The starting design is an antibody Fv modelled against the putative Se/S carrier protein-like domain-containing protein of Ligilactobacillus salivarius, with its CDR loops spread over a helix and the neighbouring strands. All structures and binding outcomes here come from computation, and none has been measured.

Target: MKKQPFTMIVFNSTHAAIEASEILKNNKQVNRIVNTPGKIENGCGLSIYVNDTNIDKITEPIQSFFDDKKVKAIYSGEKEGLSRSYTLVKEI

Starting design: VH: EVQLVQSGAEVKKPGESLKISCRGSGYDFSVDYDGWVRQMPGKGLEWMGIIYTDEGIARYSPSFQGQVTISADKSINTAYLQWSSLKASDTAMYYCARIFFNDDGDGGDFYYWGQGTLVTVSS VL: DIQMTQSPSSLSASVGDRVTITCRASQSVLDMLNWYQQKPGKTPKLLIYAASSLESGVPSRFSGSGSGTDFTLTISSLQPEDFATYYCQQDDFFHSQSFGQGTKVEIK

Predicted starting complex, target first:
């Protein structure tokens, strides 16, 4: 089973996650909207999953979301089979 | 057990309106998404759009934007596909499909499909 | 829009044959690709998700492989119940989804 590193961006609102995902896609950054994992956030929410670990490159097109407090946190993670682990990188 | 039950077959005339439904049961999702897929007679599957039922936010395939309305009533766990004016070319089978994530740390996506609603539009 | 192109459009095969169906995406979809089986008059059935993960209850003779733009569904030994139409689907979830045109597998 290969370990697959990823980045997860947690948002303060559903609309922020959807808007950010669109901006990233328009900047050729493949990404996927997912439910925020329960083990890293209580309650409902949406996050962006990216199969890339270059956080600066990933987040550059949505820098205004950080300035406007629309991003809640960034995690780095690893996926192995069905298991996922998350490490907090930045809290906004 | 997750079940998606769609409303029954419809026979309509061009110009009439129609609203078909897809009711889910059997699992308490933290987030619920309803997608719609068209299959014209003898043809393949076509994605029409999807709705995030919690907030009522819908997105459409470019081919269907402005042609249909996708909506939801979260209080009865039901999603809808609606036409204001049917055309003969709308004759097709329509499937709802629901997507949810396992939020216990595994990001697997699940699609459950309704049984389909046959819509026939003819003079 | 991401275009999904399946090959072949149809094929004829005998019970016991190895069947390979390919799906090509117009741009990278990572591993966000599903395979479905549909029999006439029936609802589509998910076989493979995330390019290579076998859905619960699906026989192990089905396997998926690939990432990025090129994907393959393989049936290692075709059974009578496997005669159906198969679809790939790129699953960019809430943004967009698209299906390949389908591959009809017929009895020879």
């Amino acid at each position: 089973m290969k370990k697959q590193p990823f980045t997860m961006i947690v948002f303060n609102s559903t609309h922020a996650a959807i808007e950010a995902s669109e901006i990233l896609k328009n900047n050729k950054q493949v990404n996927r909207i997912v439910n925020t994992p329960g083990k890293i956030e209580n309650g409902c929410g949406l996050s962006i999953y990216v199969n890339d670990t270059n956080i600066d490159k990933i987040t550059e097109p949505i820098q205004s979301f950080f300035d406007d407090k629309k991003v809640k946190a960034i995690y780095s993670g690893e996926k192995e089979g069905l298991s996922r682990s998350y490490t907090l990188v930045k809290e906004i | 057990e997750v079940q998606l039950v769609q409303s029954g077959a419809e026979v309509k005339k061009p110009g009439e309106s129609l609203k078909i439904s897809c009711r889910g049961s059997g699992y308490d999702f933290s987030v619920d998404y309803d997608g719609w897929v068209r299959q014209m007679p003898g043809k393949g599957l076509e994605w029409m759009g999807i709705i995030y039922t919690d907030e009522g936010i819908a997105r459409y395939s470019p081919s269907f934007q402005g042609q249909v309305t996708i909506s939801a009533d979260k209080s009865i766990n039901t999603a809808y596909l609606q036409w204001s004016s049917l055309k003969a070319s709308d004759t097709a089978m329509y499937y709802c499909a629901r997507i949810f994530f396992n939020d216990d740390g595994d990001g697997g996506d699940f699609y459950y499909w309704g049984q389909g609603t046959l819509v026939t539009v003819s003079s | 829009d991401i275009q999904m192109t399946q090959s072949p459009s149809s094929l004829s095969a005998s019970v016991g044959d190895r069947v390979t169906i390919t799906c090509r995406a117009s741009q990278s979809v990572l591993d966000m690709l599903n395979w479905y089986q549909q029999k006439p008059g029936k609802t589509p059935k998910l076989l493979i998700y995330a390019a290579s993960s076998l859905e619960s209850g699906v026989p192990s003779r089905f396997s998926g492989s690939g990432s990025g733009t090129d994907f393959t569904l393989t049936i290692s030994s075709l059974q009578p119940e496997d005669f159906a139409t198969y679809y790939c689907q790129q699953d960019d979830f809430f943004h967009s989804q698209s299906f390949g045109q389908g591959t009809k597998v017929e009895i020879k």

Binder residues are marked HC (heavy chain) or LC (light chain), and unmarked residues are the target's. Numbering runs sequentially along each chain.

On the helix, HC Y52 and HC E55 meet T14, HC I57 and LC F94 cover I18, and LC H95 hydrogen-bonds to S21. Salt bridges join HC R59 to E22 and LC D92 to K25. On the strands, HC F101 lies against V34 and N35, LC F93 touches I33, and R32 is held by LC M32 and a salt bridge from HC D109.

Trial 1 makes HC V31D, HC E55D and HC D106E, and predicted affinity falls. Originally HC E55 hydrogen-bonds to T14, while the other two positions only graze the target. The shorter aspartate may not reach T14, but the variant has no reliable pose to confirm this.

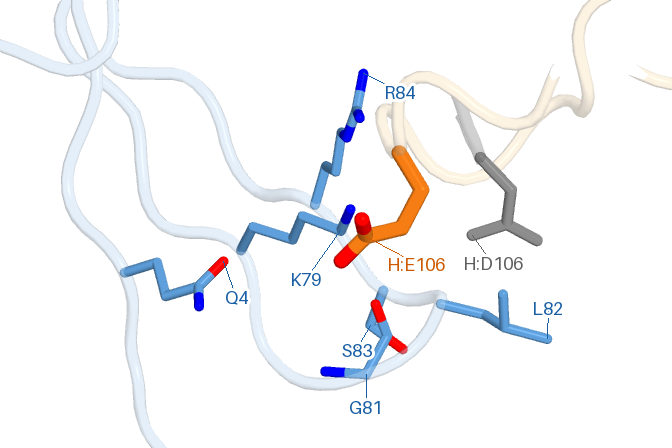
HC D106E near L82 and R84, laid onto the earlier pose, with the old side chain gray, the new one orange and target residues blue. These views use one predicted model apiece and draw its polar contacts as dashes; the description keeps to bonds found in a majority of the models.

Trial 2 tries LC H95F in CDR-L3, and predicted affinity stays about level. Phenylalanine cannot keep the histidine's hydrogen bond to S21, and the pose is too uncertain to show what replaces it.

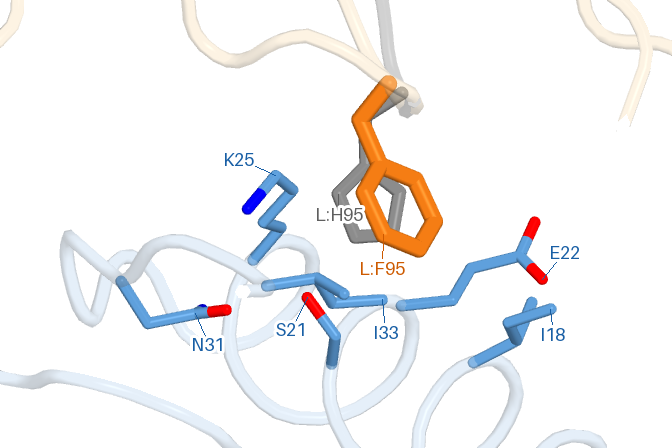
LC H95F beside S21, E22 and K25.

Trial 3 combines HC V31S, HC Y33W and LC M32Y, and predicted affinity rises sharply. In CDR-H1, HC S31 makes a backbone hydrogen bond with N35. HC W33 also bonds to N35 and packs against L46, which the tyrosine hardly reached. LC Y32 covers R32 as the methionine did, and LC D91 gains a backbone hydrogen bond there. Larger rings plausibly fill the interface better, though the edits cannot be credited separately. This becomes the best design so far.

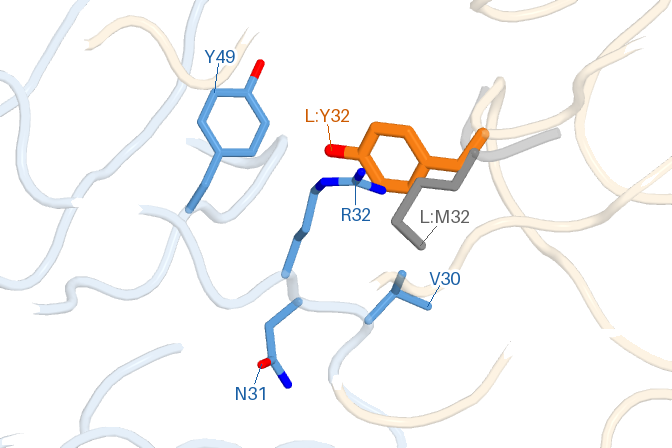
LC M32Y with V30, R32 and Y49.

Trial 4 repeats LC H95F on this new background, with little change in predicted affinity. The ring gives up the S21 hydrogen bond and extends its packing to I18 and K25, apparently an even trade. The histidine stays.

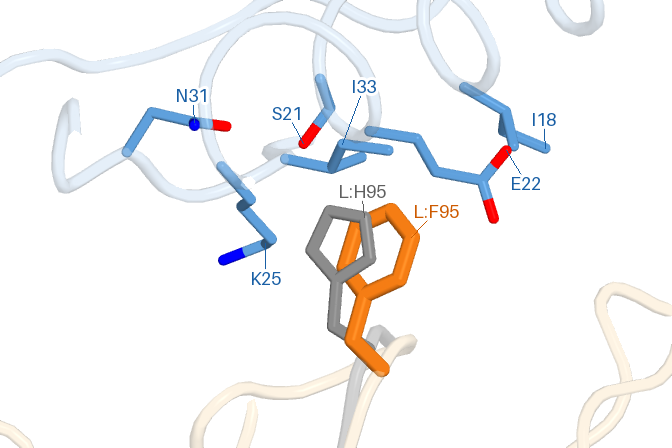
LC H95F among I18, S21, E22, K25 and I33.

Trial 5 brings HC F101M, LC D92Y and LC F94D, and predicted affinity falls steeply. The edits remove a ring from V34 and N35, take away the charge partner of K25, and put an acid where a ring covered I18 and I33. Any of these could be costly, and no dependable pose emerges to distinguish them.

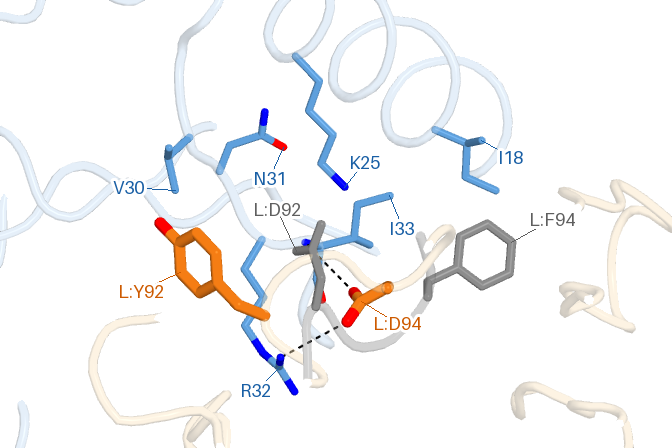
LC D92Y and LC F94D near I18, K25 and I33.

With HC R59I, LC Y32F and LC D92E in trial 6, predicted affinity falls. HC I59 packs on I18 but cannot pair with E22, and LC E92 touches K25 without the former salt bridge. LC F32 keeps R32 and adds Y49. Losing both charge pairs on the helix is the likeliest cause.

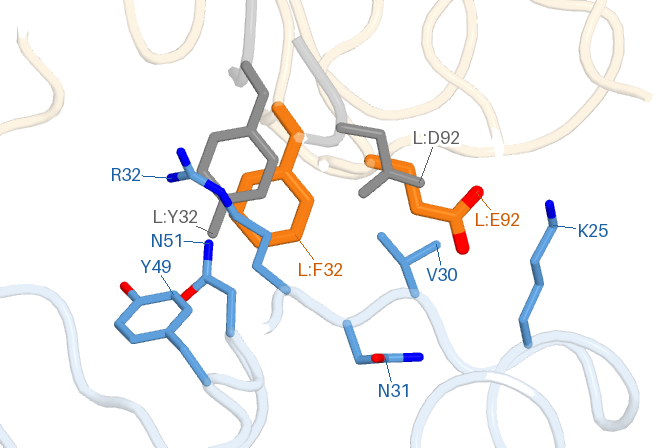
LC Y32F and LC D92E with K25, R32 and Y49.

Trial 7, with HC D104I, LC L30Y and LC Y32F, leaves predicted affinity roughly unchanged. The pose shifts, and HC I104 rests on R84 where the aspartate only brushed K39. In CDR-L1, LC Y30 adds N51 and LC F32 adds V30 and Y49, while HC I57 leaves T14. The extra packing brings no net benefit, and the edits are dropped.

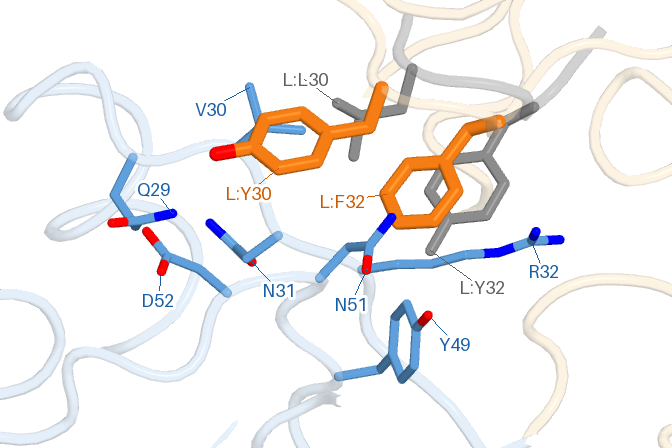
LC Y32F and LC L30Y around V30, R32, Y49 and N51.

Trial 8 makes HC Y52L alone, and predicted affinity falls. The CDR-H2 tyrosine spans T14 and L46, whereas leucine reaches only T14. HC W33 also loses its bond to N35, and HC I57 its contact with T14, suggesting that the ring helps seat its neighbours.

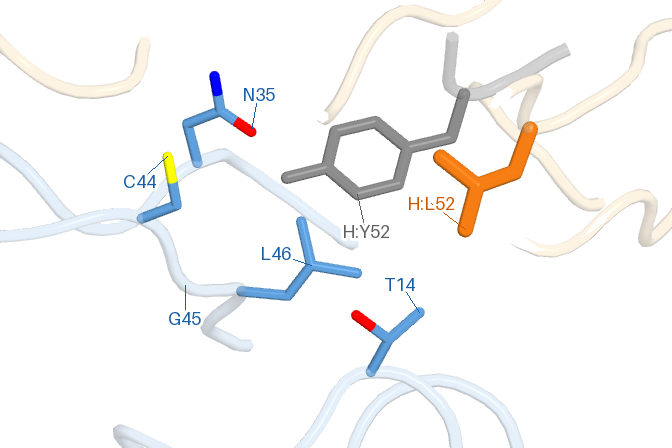
HC Y52L near T14, N35 and L46.

In trial 9, HC D54T, LC Y49P and LC F93W leave predicted affinity about where it was. HC position 54 has no lasting contact either way, and the framework proline gives up the tyrosine's packing on L82. LC W93 keeps R32 and swaps I33 for V34. These positions seem tolerant, unless gains and losses cancel, and nothing is carried forward.

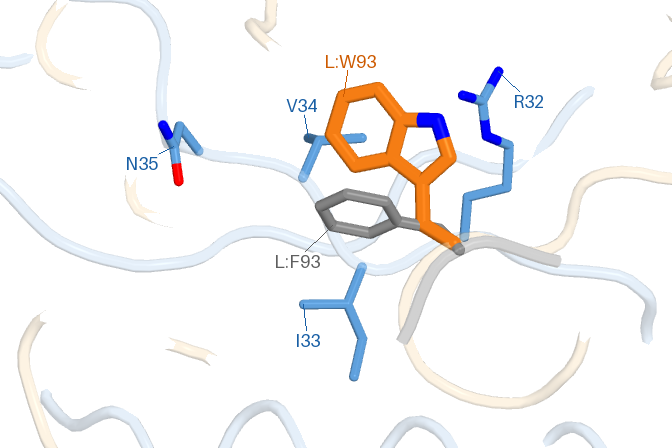
LC F93W along R32, I33 and V34.

Trial 10 joins HC D106E, HC G107Y and LC H95F, and predicted affinity rises. The pose shifts and CDR-H3 engages more widely. Where the aspartate simply leaned on R84, the longer HC E106 forms a salt bridge with it, packs on V34 and Y49, and makes a backbone hydrogen bond with R32. HC Y107 covers L82 and bonds to R84, where glycine had no stable contact. HC D104 now engages K39, R84 and Y86, although the bridge from HC D109 to R32 is lost.

LC F95 again trades the S21 bond for packing. Since that edit is neutral alone, the gain probably comes from CDR-H3, whose acids suit this basic patch. All three edits enter the best design so far.

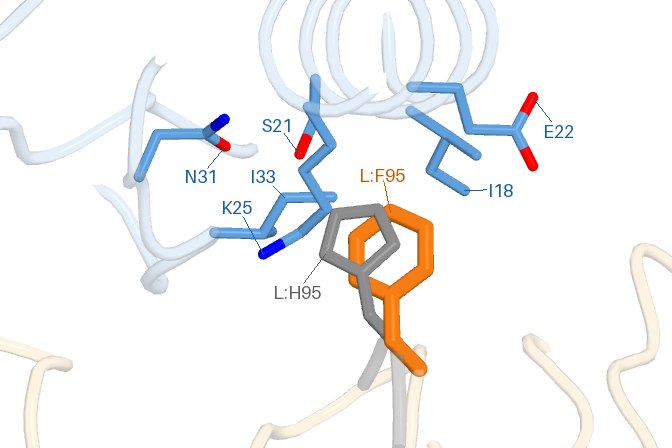
LC H95F facing S21, E22, K25 and I33.

Trial 11 introduces HC S31Y, HC W33V and HC Y107L, and predicted affinity falls a long way. HC Y31 gains C44, but HC V33 no longer reaches L46, and HC L107 holds neither L82 nor R84. HC D104 also lets go of R84 and Y86. The two large aromatics probably supply reach that smaller aliphatic side chains lack.

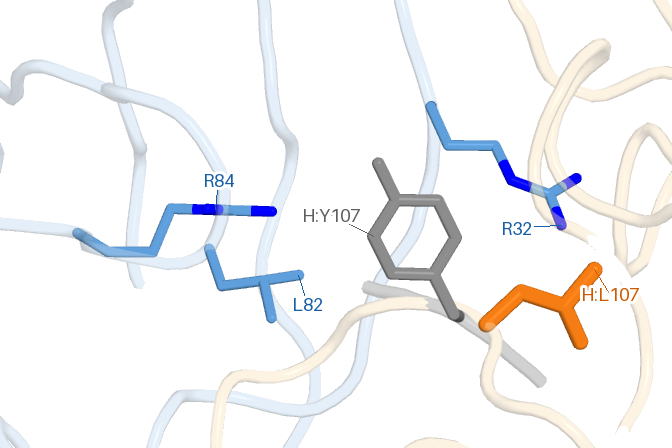
HC Y107L with R32, L82 and R84.

Trial 12 is HC D103S, and predicted affinity holds about steady. Both side chains merely skim P37 and G38, so the charge here appears dispensable. The aspartate is retained.

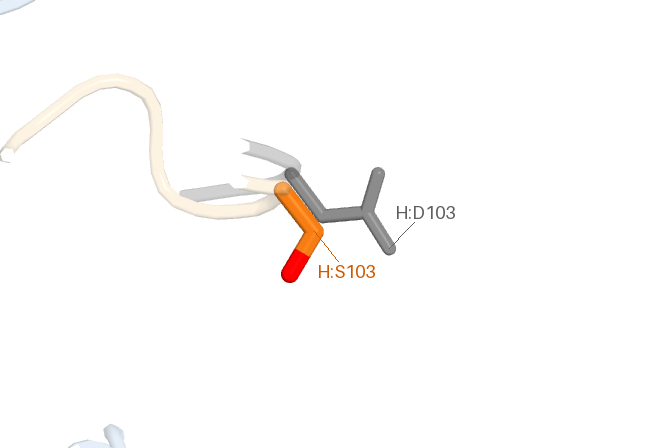
HC D103S, with no target residue close enough to draw.

Predicted affinity falls heavily in trial 13, which makes HC D103W, LC F94K and LC F95V. A bulky ring enters a position with little contact, a charge replaces the ring on I18, and a small valine replaces the one spanning the helix and I33. Stripping this hydrophobic cover is a plausible cause, but the variant cannot be placed with confidence.

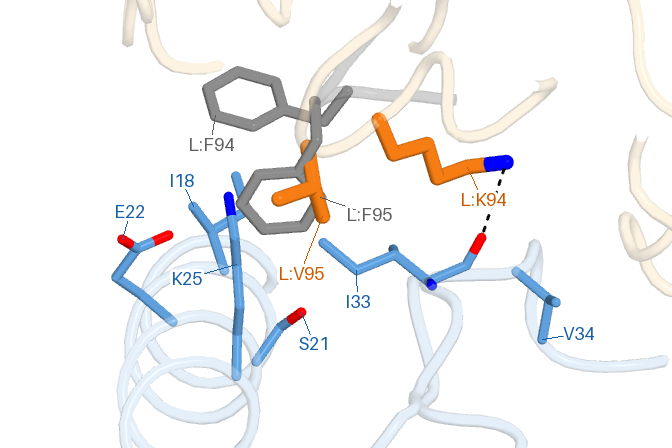
LC F95V and LC F94K near I18, S21, K25 and I33.

Trial 14 uses HC D103L, HC D104M and LC F95Y, and predicted affinity falls. HC L103 picks up L82, and LC Y95 keeps its packing while restoring a hydrogen bond to S21. HC M104 packs on P37, K39 and Y86, but lacks the aspartate's salt bridge to K39 and hydrogen bond to Y86. Those polar losses may outweigh the gains.

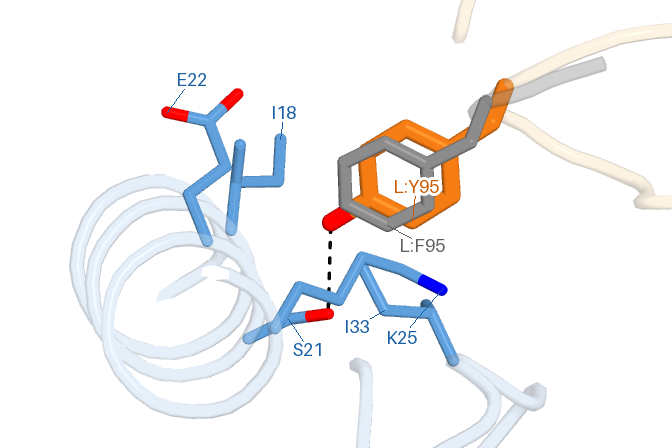
LC F95Y beside S21, E22, K25 and I33.

Trial 15 makes HC F101Q, HC D104R and LC A50Y, and again predicted affinity falls. HC Q101 adds a hydrogen bond to the N35 backbone, and LC Y50 reaches K79 and R84. However, HC R104 keeps only glancing contacts, and HC E106 comes away from R32 and V34. A positive charge near K39 and R84 is probably repelled.

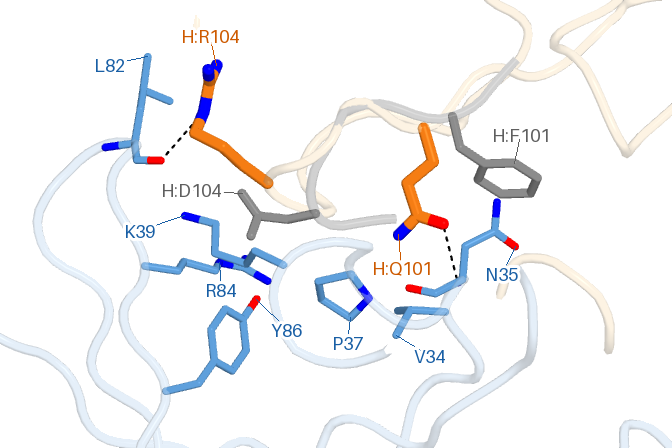
HC D104R and HC F101Q with N35, K39, R84 and Y86.

With HC E106S alone in trial 16, predicted affinity falls. Serine still touches R84, but the salt bridge and the contacts with R32, V34 and Y49 disappear. The pose shifts, and HC D104 loses its partners too. The glutamate's length and charge seem to anchor the loop.

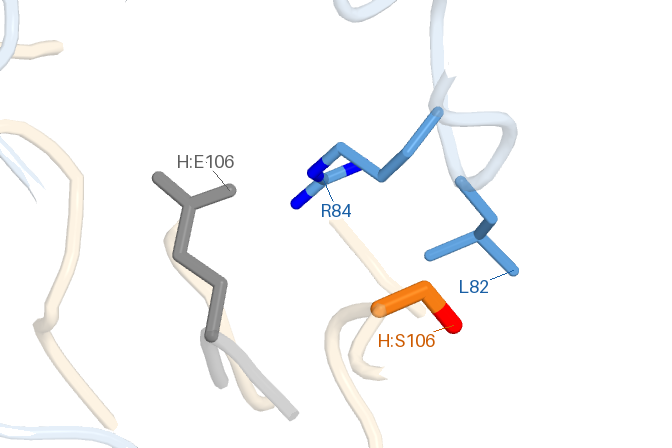
HC E106S near L82 and R84, with the old binder laid onto the new pose.

Trial 17 combines HC I57V, LC Y32S and LC D91V, and predicted affinity falls sharply. HC V57 scarcely reaches H15 and I18, which isoleucine covered. LC S32 replaces ring packing on R32 with a hydrogen bond, and LC V91 loses both a salt bridge and a backbone bond to that arginine. The pose shifts, perhaps because R32 is no longer held between a ring and an acid.

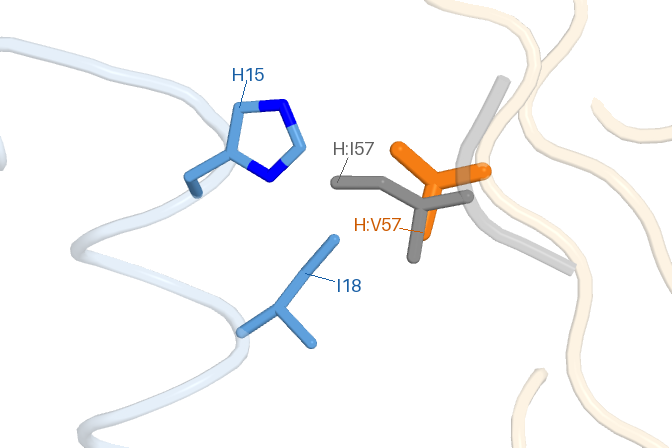
HC I57V beside H15 and I18.

Trial 18 makes HC F101W alone, and predicted affinity rises. Both rings pack on N35. Elsewhere, HC S31 gains C44 and HC W33 gains T14, while HC E55 leaves T14. The larger ring may fit more snugly, though the contacts do not fully explain the improvement. The edit is kept.

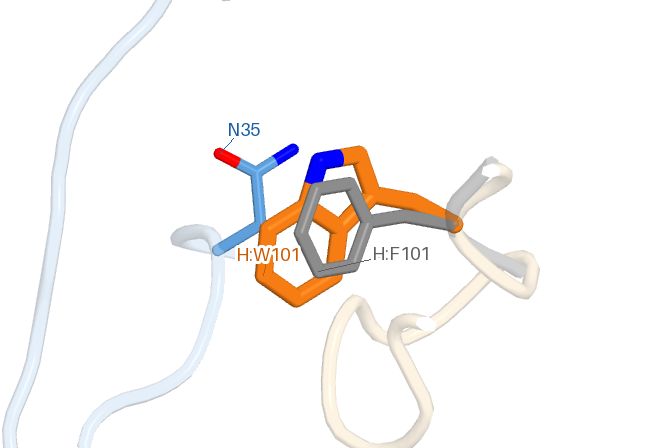
HC F101W against N35.

The design from trial 18 is the best overall, carrying HC V31S, HC Y33W, HC F101W, HC D106E, HC G107Y, LC M32Y and LC H95F. Its predicted affinity is far above that of the start, and its interface is modelled with moderate confidence.

Final design: VH: EVQLVQSGAEVKKPGESLKISCRGSGYDFSSDWDGWVRQMPGKGLEWMGIIYTDEGIARYSPSFQGQVTISADKSINTAYLQWSSLKASDTAMYYCARIFWNDDGEYGDFYYWGQGTLVTVSS VL: DIQMTQSPSSLSASVGDRVTITCRASQSVLDYLNWYQQKPGKTPKLLIYAASSLESGVPSRFSGSGSGTDFTLTISSLQPEDFATYYCQQDDFFFSQSFGQGTKVEIK

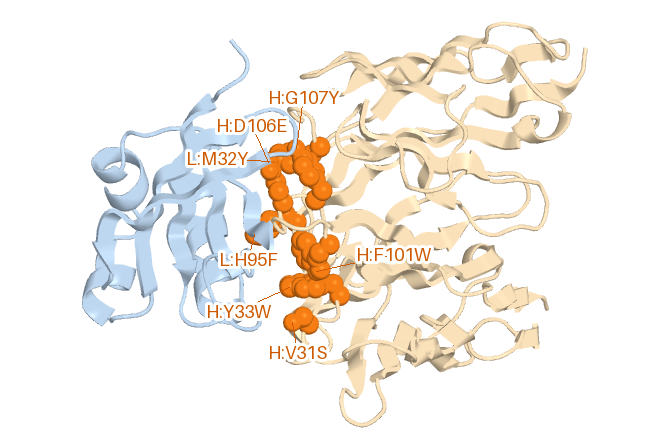
The final complex, with the target pale blue, the binder pale orange and side chains that differ from the start as orange spheres.

For this target, the predictions favor acids facing the basic side chains: HC E106 at R84, HC D104 at K39, LC D91 at R32 and LC D92 at K25, with HC R59 opposite the acidic E22. They also favor large aromatics, namely HC W101 on N35, HC Y52 and HC W33 around T14 and L46, HC Y107 on L82, and a ring at LC position 32 on R32. Single edits support HC Y52, HC W101 and HC E106 directly, while the rest are inferred from combinations.

On the helix, the predictions favor hydrophobic cover of I18 by HC I57 and LC F94, with either histidine or phenylalanine at LC position 95. They argue against shrinking the contact rings, placing a charge on I18, pointing a positive residue toward K39 and R84, or trading established salt bridges for more packing.